The target is a bacterial macro domain-containing protein, a member of a fold family known for recognizing ADP-ribose. The site is made mostly of loops, including a glycine-rich stretch, with a short piece of helix at one edge. The binder is a minibinder of 74 residues built on three helices.

Target sequence: MGSIEVIDADITTLRVDAIVNAANERLRGGGGVDGAIHRAGGPAVLEDCRRVVPDGARLPTGEAIATTAGDLPARLVVHTVGPVYAAAGDDAPALLRSCYERSLAVAAEEGCRSIAFPSISTGIYGYPVDDASRIAMDVLTAHVDAGQEPSVVTMCCFGEDDRAVYQQALEDLRTG

Starting binder: IEKYDFRGLSPEERVRLYREIYRKYFERLKDPGVSKEERREIGEYLLDTYDDAAPGLTAEDEAAIREVLKEAYR

Predicted starting complex, target first:
């Protein structure tokens, strides 16, 4: 039985099979949730990032890849590269959709039953939270309704304002 | 885009230098004479260096960067 939950929490504390990182294309850490994940996961996360995306390589926008979670309570980190909203233009919705879809697929390939997502691209990358939340919830509800693994899905927001936006997007899909 | 010397800086010194650079660019961008090309170059610089600068940035700084990126690609 699949489930979707929207919470206001620190994603680095969650005891799930996979947490998703809103990463940059080099997978070398950064600000926001990326920085928090690397700080909490310790150096093993960055070391594994260097293995899967070597210097000079890039993880394309819209793609996802798994690494060790290091010291995090989760088993894995799934890194995904969201669109920079202004730069991606008309491609932004499809690229954001791909982040959620590819992350789910990667987690499934790794045998994960549970996964937690941050709000992808809505930080420095500038994606309007209302629009992003609708894309996220559309993908996640379709996934759970199809009975696919990971079957336990968490949307982990930072702050009640964002949680409420994502919760409303979920409710709109369930009632409308 | 001016070049800054990061050689020999501690992590804390690098963060402070990025804050100084970012504040300088935020001030530069208030000049209505800044061309579209210069806005794009600044936006790309901020995006490219954000990972290194982030520990020293406030929420206000991050909001300013988002505005710069909107303007850079408008």
């Amino acid at each position: 039985m699949g489930s979707i939950e929207v919470i206001d929490a620190d994603i680095t504390t969650l005891r799930v099979d996979a947490i998703v990182n809103a990463a940059n294309e080099r997978l070398r850490g950064g600000g926001g949730v990326d920085g928090a994940i690397h700080r909490a996961g310790g150096p093993a996360v960055l070391e594994d990032c260097r293995r899967v995306v070597p210097d000079g390589a890039r993880l394309p926008t819209g793609e996802a890849i798994a690494t060790t979670a290091g010291d995090l309570p989760a088993r894995l980190v799934v890194h995904t590269v969201g669109p920079v909203y202004a730069a991606a233009g008309d491609d932004a919705p499809a690229l954001l959709r791909s982040c959620y879809e590819r992350s789910l697929a990667v987690a499934a390939e790794e045998g994960c039953r549970s996964i937690a997502f941050p709000s992808i691209s809505t930080g420095i990358y500038g994606y309007p939270v209302d629009d992003a939340s609708r894309i996220a919830m559309d993908v996640l509800t379709a996934h759970v309704d199809a009975g696919q693994e990971p079957s336990v899905v968490t949307m982990c927001c930072f702050g009640e304002d964002d949680r409420a936006v994502y919760q409303q997007a979920l409710e709109d899909l369930r009632t409308g | 885009i001016e070049k800054y010397d990061f050689r020999g800086l501690s992590p804390e010194e690098r963060v402070r230098l990025y804050r100084e650079i970012y504040r300088k660019y935020f001030e530069r961008l208030k000049d209505p004479g800044v061309s579209k090309e210069e806005r794009r170059e600044i936006g790309e610089y901020l995006l490219d260096t954000y990972d290194d600068a982030a520990p020293g940035l406030t929420a206000e700084d991050e909001a300013a960067i988002r505005e710069v990126l909107k303007e850079a690609y408008r």

Every structure and binding verdict here comes from computation, and none from experiment. Each candidate is compared with the parent sequence, meaning the best design so far, and swaps always refer to the binder.

At the start, the binder's second helix places Leu47 against target Val84 and Tyr125, Tyr50 against target Gly31 and Ile124, and Asp51 in a hydrogen bond with target Asn24. On its third helix, Ile65 and Arg66 rest on target Ile124, while Tyr73 covers target Ala86 and Ala87.

The first candidate, p.Ile1Met/p.Asp51Trp, is predicted to be tolerated, ranking about level with the parent sequence, which stays. Binder residue 1 has no lasting target contact in either form. Trp51 gives up the hydrogen bond to target Asn24 and only grazes target Gly30 and Gly31, which suggests that this bond is dispensable here.

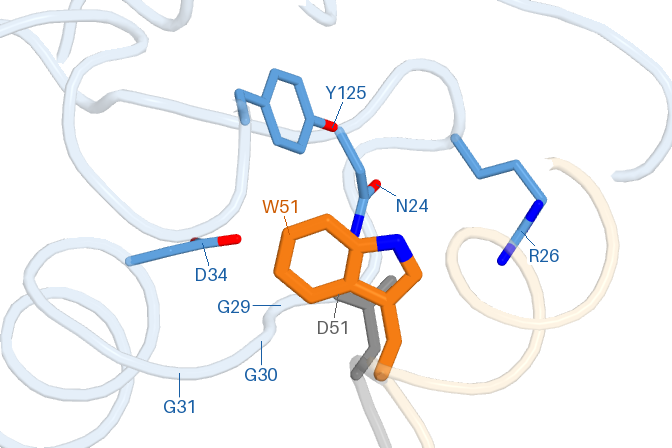
The p.Asp51Trp swap near target Asn24, Gly30 and Gly31, with the old side chain gray, the new one orange and target residues blue. Throughout, dashed lines are the polar contacts of just the one model drawn; some don't hold up in repeat predictions, and the text doesn't count them.

The combination p.Asp51Gln/p.Arg66Asn/p.Leu69Arg/p.Tyr73Leu is predicted to weaken binding and is dropped. No reliable pose emerges, so only the old contacts offer clues. Besides changing the partner of target Asn24, it shortens side chains lying on target Ile124, Ala86 and Ala87, and puts a charge where Leu69 brushed Ile124. Any of these could contribute.

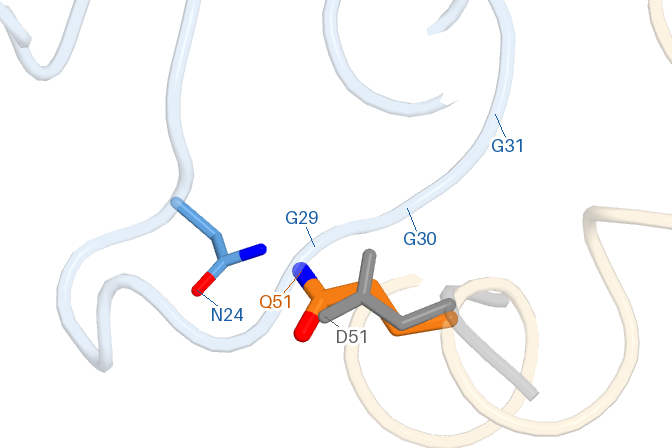
The p.Asp51Gln swap beside target Asn24 and Gly29 to Gly31.

Next, p.Leu46Val/p.Asp48Ser is predicted to be advantageous and becomes the parent sequence. Both positions lie in the second helix, and neither holds a steady contact with the target before or after. The contacts leave this gain unexplained.

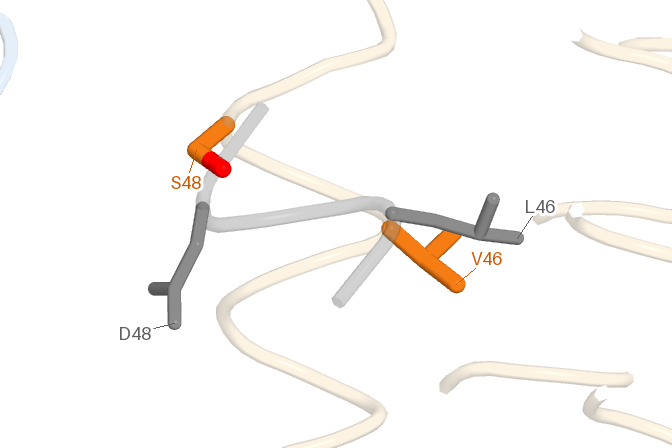
The p.Asp48Ser and p.Leu46Val swaps, with no target residue near enough to draw.

For p.Arg40Tyr/p.Tyr50Trp/p.Arg66Ala, the prediction is weaker binding, and the parent sequence stands. The candidate cannot be placed with confidence. Arg40 had no stable contact, but Tyr50 lay against target Ile124, and Arg66 skimmed the loop around it. A larger ring may fit poorly at position 50, and alanine offers little reach at 66.

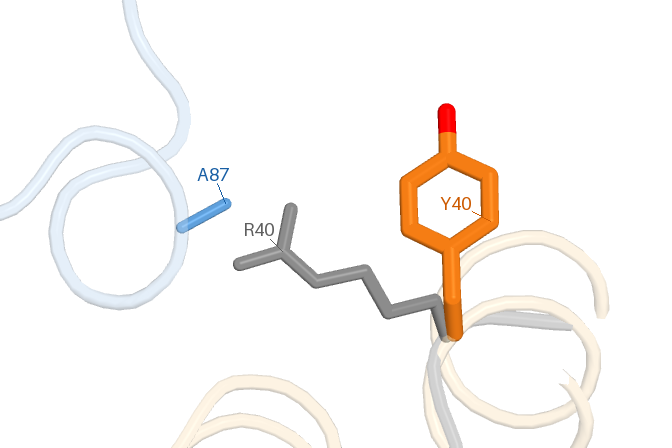
The p.Arg40Tyr swap near target Ala87, with the variant overlaid on the earlier design's pose.

Predicted binding also falls with p.Glu62Asn/p.Arg66Glu, which is set aside with its pose uncertain. Glu62 had rested on target Ile124, with Arg66 lightly touching target Gly123, Ile124 and Gly126. Opposite charges one helical turn apart can stabilize each other, so the swaps might disturb the third helix as well as its contacts.

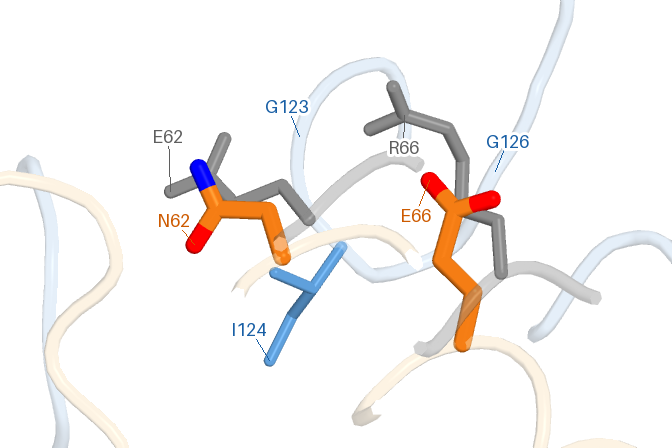
The p.Arg66Glu and p.Glu62Asn swaps beside target Gly123, Ile124 and Gly126.

The candidate p.Ile65Trp/p.Arg66Thr/p.Tyr73Val is predicted to be severely damaging and is discarded. It yields no dependable pose. In the parent sequence, Ile65 meets target Ile124 and Tyr73 meets target Val84. Tryptophan may crowd the former spot and valine fall short of the latter, while threonine and valine both suit helices relatively poorly.

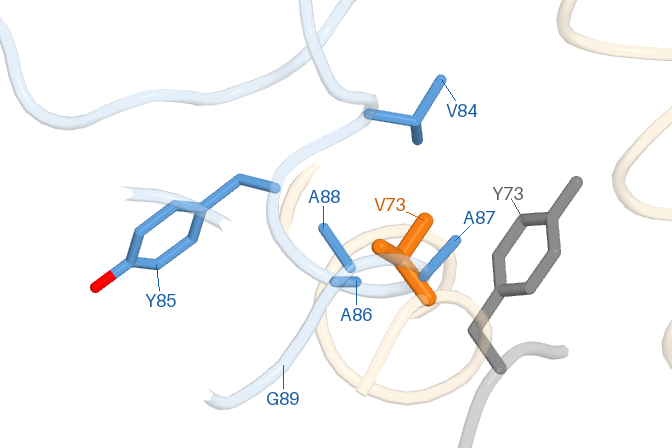
The p.Tyr73Val swap near target Val84 to Gly89, with the variant superimposed on the earlier pose.

With p.Ile65Tyr/p.Leu69Trp/p.Lys70Ala, binding is predicted to weaken sharply, so the parent sequence remains. Large rings replace the aliphatic side chains near target Ile124, and the lysine that leaned on target Ala86 is cut short. Crowding is plausible, but there is no trustworthy pose to confirm it.

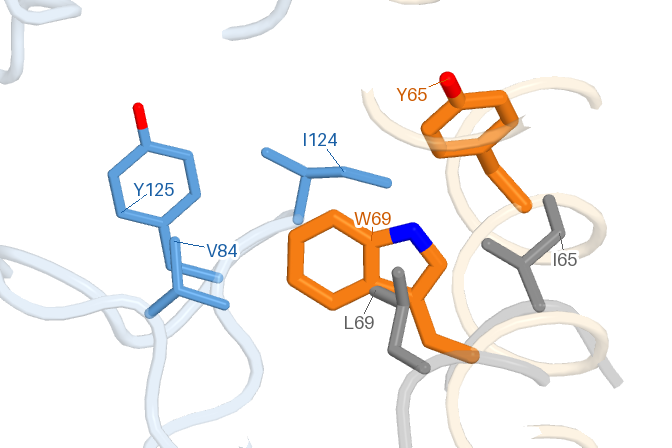
The p.Leu69Trp and p.Ile65Tyr swaps near target Val84, Ile124 and Tyr125.

The pair p.Asp5Ser/p.Val68Leu is predicted to be damaging and is not kept. Neither the loop position 5 nor the third-helix position 68 engages the target steadily, before or after. Binder Arg66 even gains a hydrogen bond to the backbone of target Gly123, so the contacts do not account for the decline.

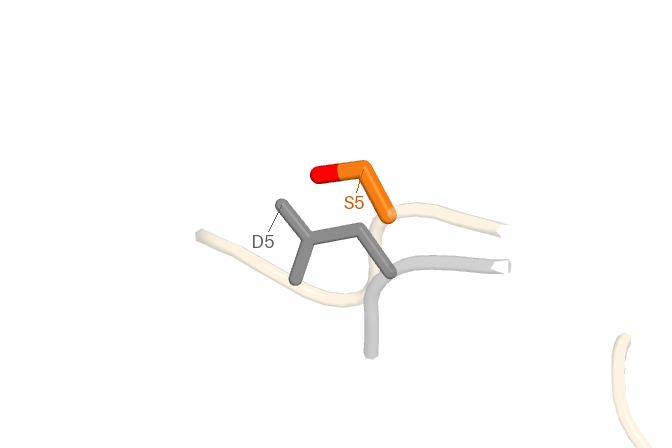
The p.Asp5Ser swap, with the old binder overlaid on the new pose and no target residue close enough to show.

Trying p.Tyr50Arg/p.Asp51Asn/p.Leu69Trp gives a large predicted loss of binding, and the candidate is rejected. Its placement is unresolved. Tyr50 and, more lightly, Leu69 had touched target Ile124, while Asp51 sat against target Gly31. Replacing an aromatic ring with a charged group and adding bulk nearby may both be unsuitable around a hydrophobic residue.

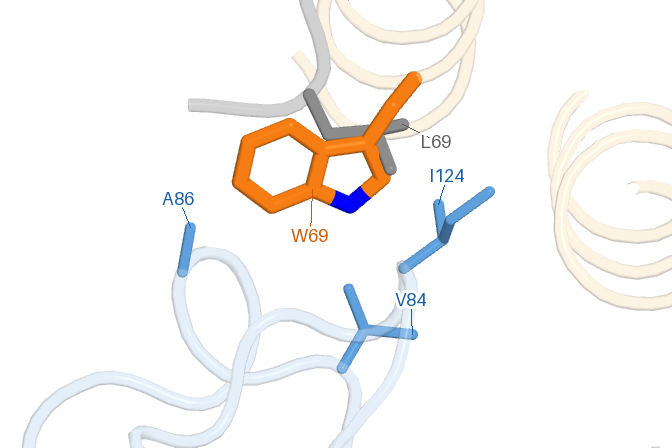
The p.Leu69Trp swap near target Val84, Ala86 and Ile124.

The candidate p.Tyr22Phe/p.Gly33Ser/p.Glu44Arg/p.Ser48Asp is predicted to strengthen binding greatly and becomes the parent sequence. None of these positions had a steady target contact, and 22 and 33 still have none. Arg44 now forms a salt bridge with target Glu25, although it also lies near the like charge of target Arg58. The restored Asp48 pairs with that Arg58, rests against target Arg26 and makes a backbone hydrogen bond with it.

The pose shifts too. Binder Asp51 trades its contact with target Gly31 for a hydrogen bond to Asn24, Asp52 forms a salt bridge with target Arg26, and Ala54 settles on target Gly30. Charge complementarity is a likely explanation, though no swap is isolated. Since the starting design also had Asp48, that residue's contacts evidently depend on its surroundings.

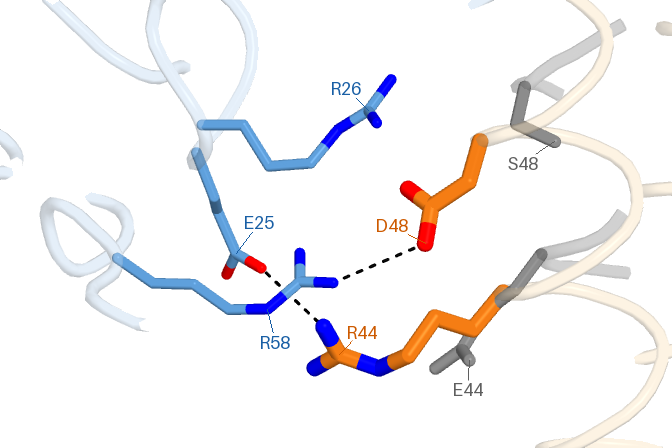
The p.Glu44Arg and p.Ser48Asp swaps with target Glu25, Arg26 and Arg58.

Next comes p.Asp51Gly/p.Asp52Asn/p.Ile65Gln, which is predicted to be highly damaging and is dropped. No convincing pose is found. The swaps remove the side chain bonded to target Asn24, neutralize a partner of target Arg26 and put a polar group by target Ile124. Glycine may also loosen the second helix.

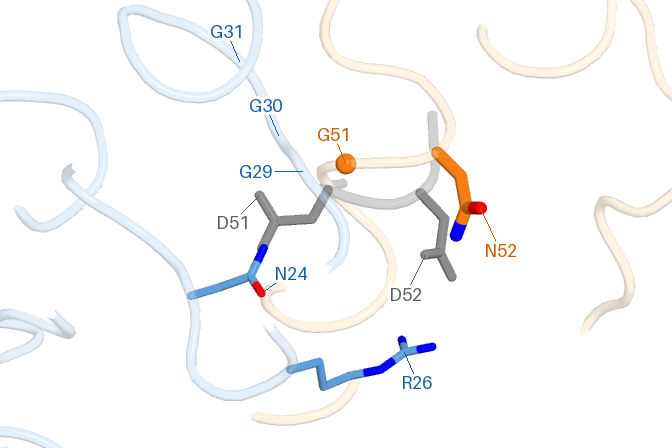
The p.Asp51Gly and p.Asp52Asn swaps near target Asn24, Arg26 and Gly29 to Gly31.

The conservative pair p.Thr49Ser/p.Glu62Asp is predicted to be advantageous and is carried forward. Position 49 stays out of steady contact, and Asp62 keeps both the negative charge and the contact with target Ile124. Elsewhere, binder Arg44 settles against target Arg58 and Leu69 against target Val84, while Arg66 loses a hydrogen bond to the target Gly123 backbone. A subtle repacking may be responsible.

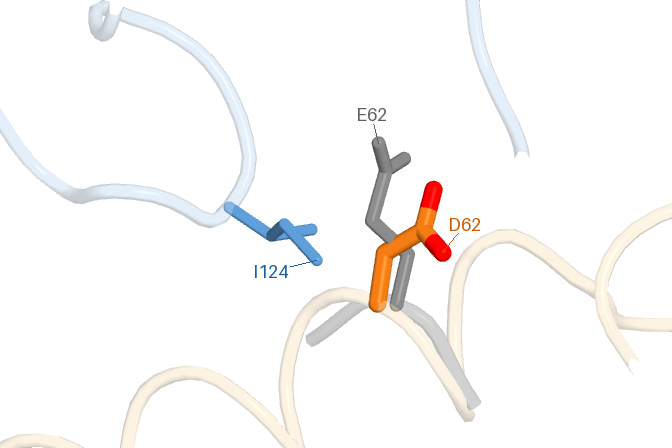
The p.Glu62Asp swap beside target Ile124.

Predicted binding is essentially unchanged by p.Arg16Ala/p.Phe22His/p.Asp51Asn/p.Ala59Pro, and the parent sequence is retained. Positions 16, 22 and 59 have no regular target contact in either version. Asn51 still touches target Asn24 but loses the hydrogen bond and the contact with target Gly30, again suggesting that aspartate is not essential at 51.

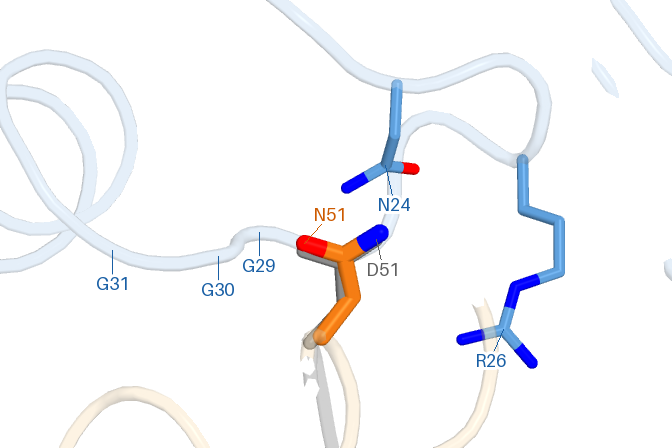
The p.Asp51Asn swap near target Asn24, Arg26 and Gly29 to Gly31.

The candidate p.Asp5Ser/p.Phe26Lys/p.Val68Leu is predicted to strengthen binding and takes over as the parent sequence. None of these binder positions contacts the target steadily, and the packing of Arg44 on target Arg58 and of Leu69 on target Val84 disappears, so the interface offers no explanation. The swaps at 5 and 68 fared worse earlier, but the parent sequence has changed since, so Lys26 cannot be given sole credit.

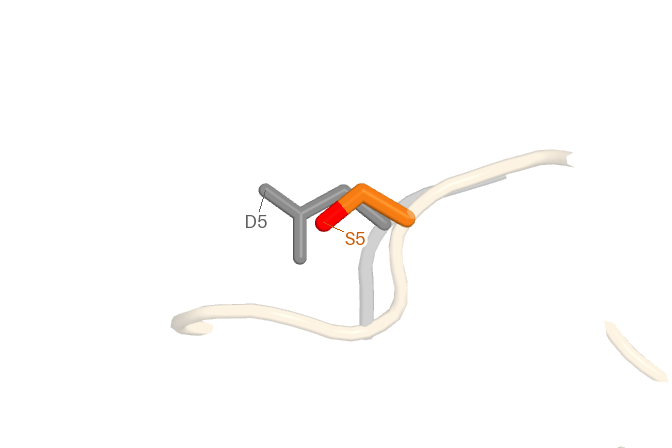
The p.Asp5Ser swap, with no target residue within drawing range.

For p.Asp48Glu/p.Asp51Tyr/p.Asp52Asn/p.Arg66Ile, the predicted effect is damaging, and it is not adopted. Glu48 keeps a salt bridge to target Arg26 but loses Asp48's other contacts there and its bridge to target Arg58. Asn52 lets go of Arg26. Tyr51 still touches target Asn24 but moves its hydrogen bond to target Tyr125, and Ile66 stays on target Ile124. The new aromatic contact apparently fails to offset the other changes.

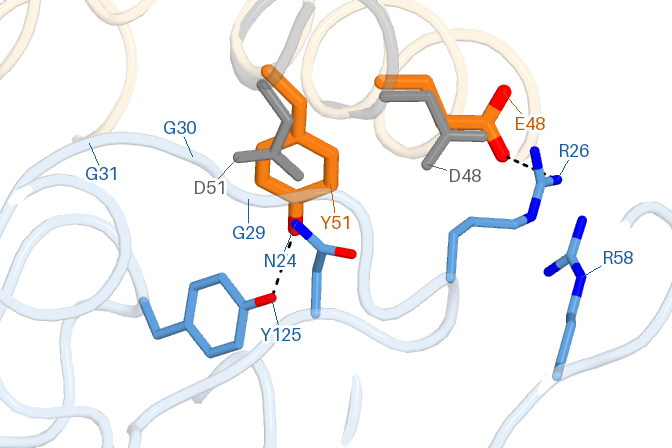
The p.Asp51Tyr and p.Asp48Glu swaps among target Asn24, Arg26, Arg58 and Tyr125.

A steep drop in binding is predicted for p.Arg44Asp/p.Leu47Phe/p.Asp48Gln, which is discarded. Asp44 loses the salt bridge to target Glu25, whose charge it now shares, and neutral Gln48 merely rests on target Arg26. Phe47 extends beyond target Tyr125 to Val84 and Ile124, while binder Arg66 leaves Ile124. Broader hydrophobic contact at 47 does not seem to compensate for the missing ion pairs.

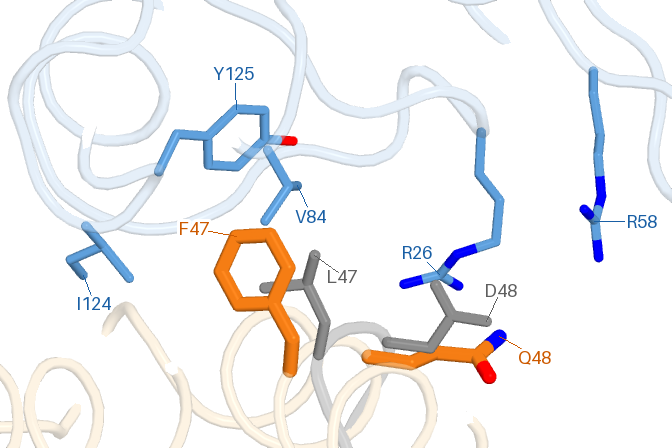
The p.Leu47Phe and p.Asp48Gln swaps with target Arg26, Arg58, Val84, Ile124 and Tyr125.

The candidate p.Arg44Asn/p.Asp48Gln/p.Tyr50Ile is also predicted to weaken binding greatly, leaving the parent sequence in place. Asn44 has no steady partner, Gln48 only brushes target Arg26, and Ile50 remains on target Ile124. Binder Leu47 gains contact with target Val84, and Asp51 a salt bridge with Arg26. This and the previous candidate both lose the salt bridges at 44 and 48, pointing to those as a probable cause.

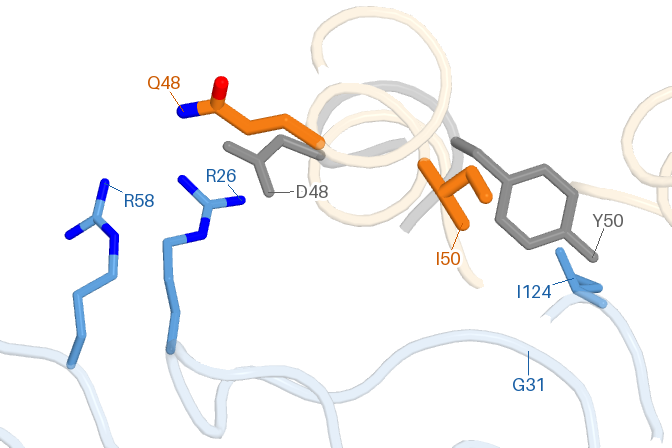
The p.Asp48Gln and p.Tyr50Ile swaps near target Arg26, Gly31, Arg58 and Ile124.

By prediction, p.Asp48Thr/p.Asp52Ile/p.Ile65Val is tolerated, with no clear gain to displace the parent sequence. Val65 preserves the contact with target Ile124. Thr48 only grazes target Arg26 and Ile52 has no stable contact, so their salt bridges vanish at little apparent cost. This suggests that losing Arg44 mattered more in the preceding candidates, although glutamine may also be a poorer fit than threonine at 48.

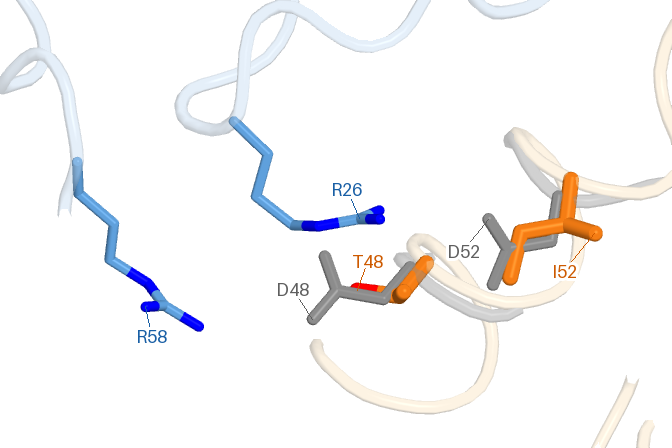
The p.Asp48Thr and p.Asp52Ile swaps beside target Arg26 and Arg58.

The best design overall is the one produced by p.Asp5Ser/p.Phe26Lys/p.Val68Leu. It also carries p.Tyr22Phe/p.Gly33Ser/p.Glu44Arg/p.Leu46Val/p.Thr49Ser/p.Glu62Asp, with position 48 back at its original aspartate. It is predicted to bind far better than the starting design, and its interface is modelled with confidence.

Final binder: IEKYSFRGLSPEERVRLYREIFRKYKERLKDPSVSKEERREIGRYVLDSYDDAAPGLTAEDDAAIRELLKEAYR

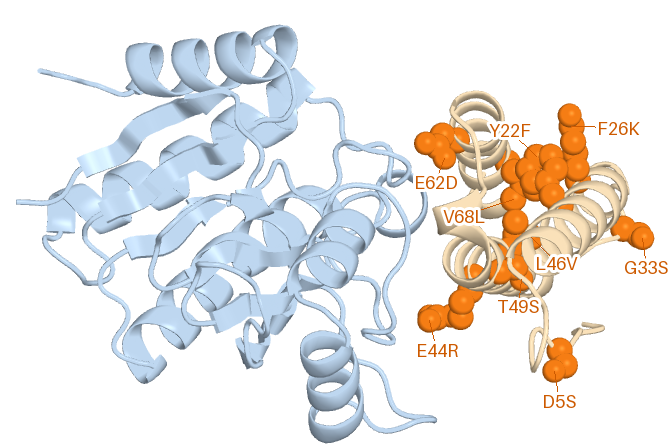
The final complex, with the target pale blue, the binder pale orange and side chains that differ from the start as orange spheres.

The predictions favor a binder that matches the target's charged loops while covering the neighboring hydrophobic surface. On the second helix, they favor arginine at 44, facing target Glu25, although it was never tested alone. Asp48 and Asp52 complement target Arg26, with Asp48 also reaching Arg58, but both can be replaced in at least one combination. Position 51, beside target Asn24, accepted tryptophan or asparagine in some backgrounds. Small Ala54 fits against target Gly30, and Arg40 hydrogen-bonds to the backbone of target Ala87.

For packing, the predictions favor Leu47 on target Tyr125 and Tyr73 on target Ala86 and Ala87. Around target Ile124, they favor Tyr50, an acidic residue at 62, a compact hydrophobic isoleucine or valine at 65, and Arg66. They disfavor large rings at 65 and 69, a polar residue at 65, smaller side chains at 73, and removing the charges at 44 and 48 together. Every candidate that replaced Tyr50 or Arg66 also fared worse. All these warnings come from combined swaps, so they are firmer for the combinations than for any single residue.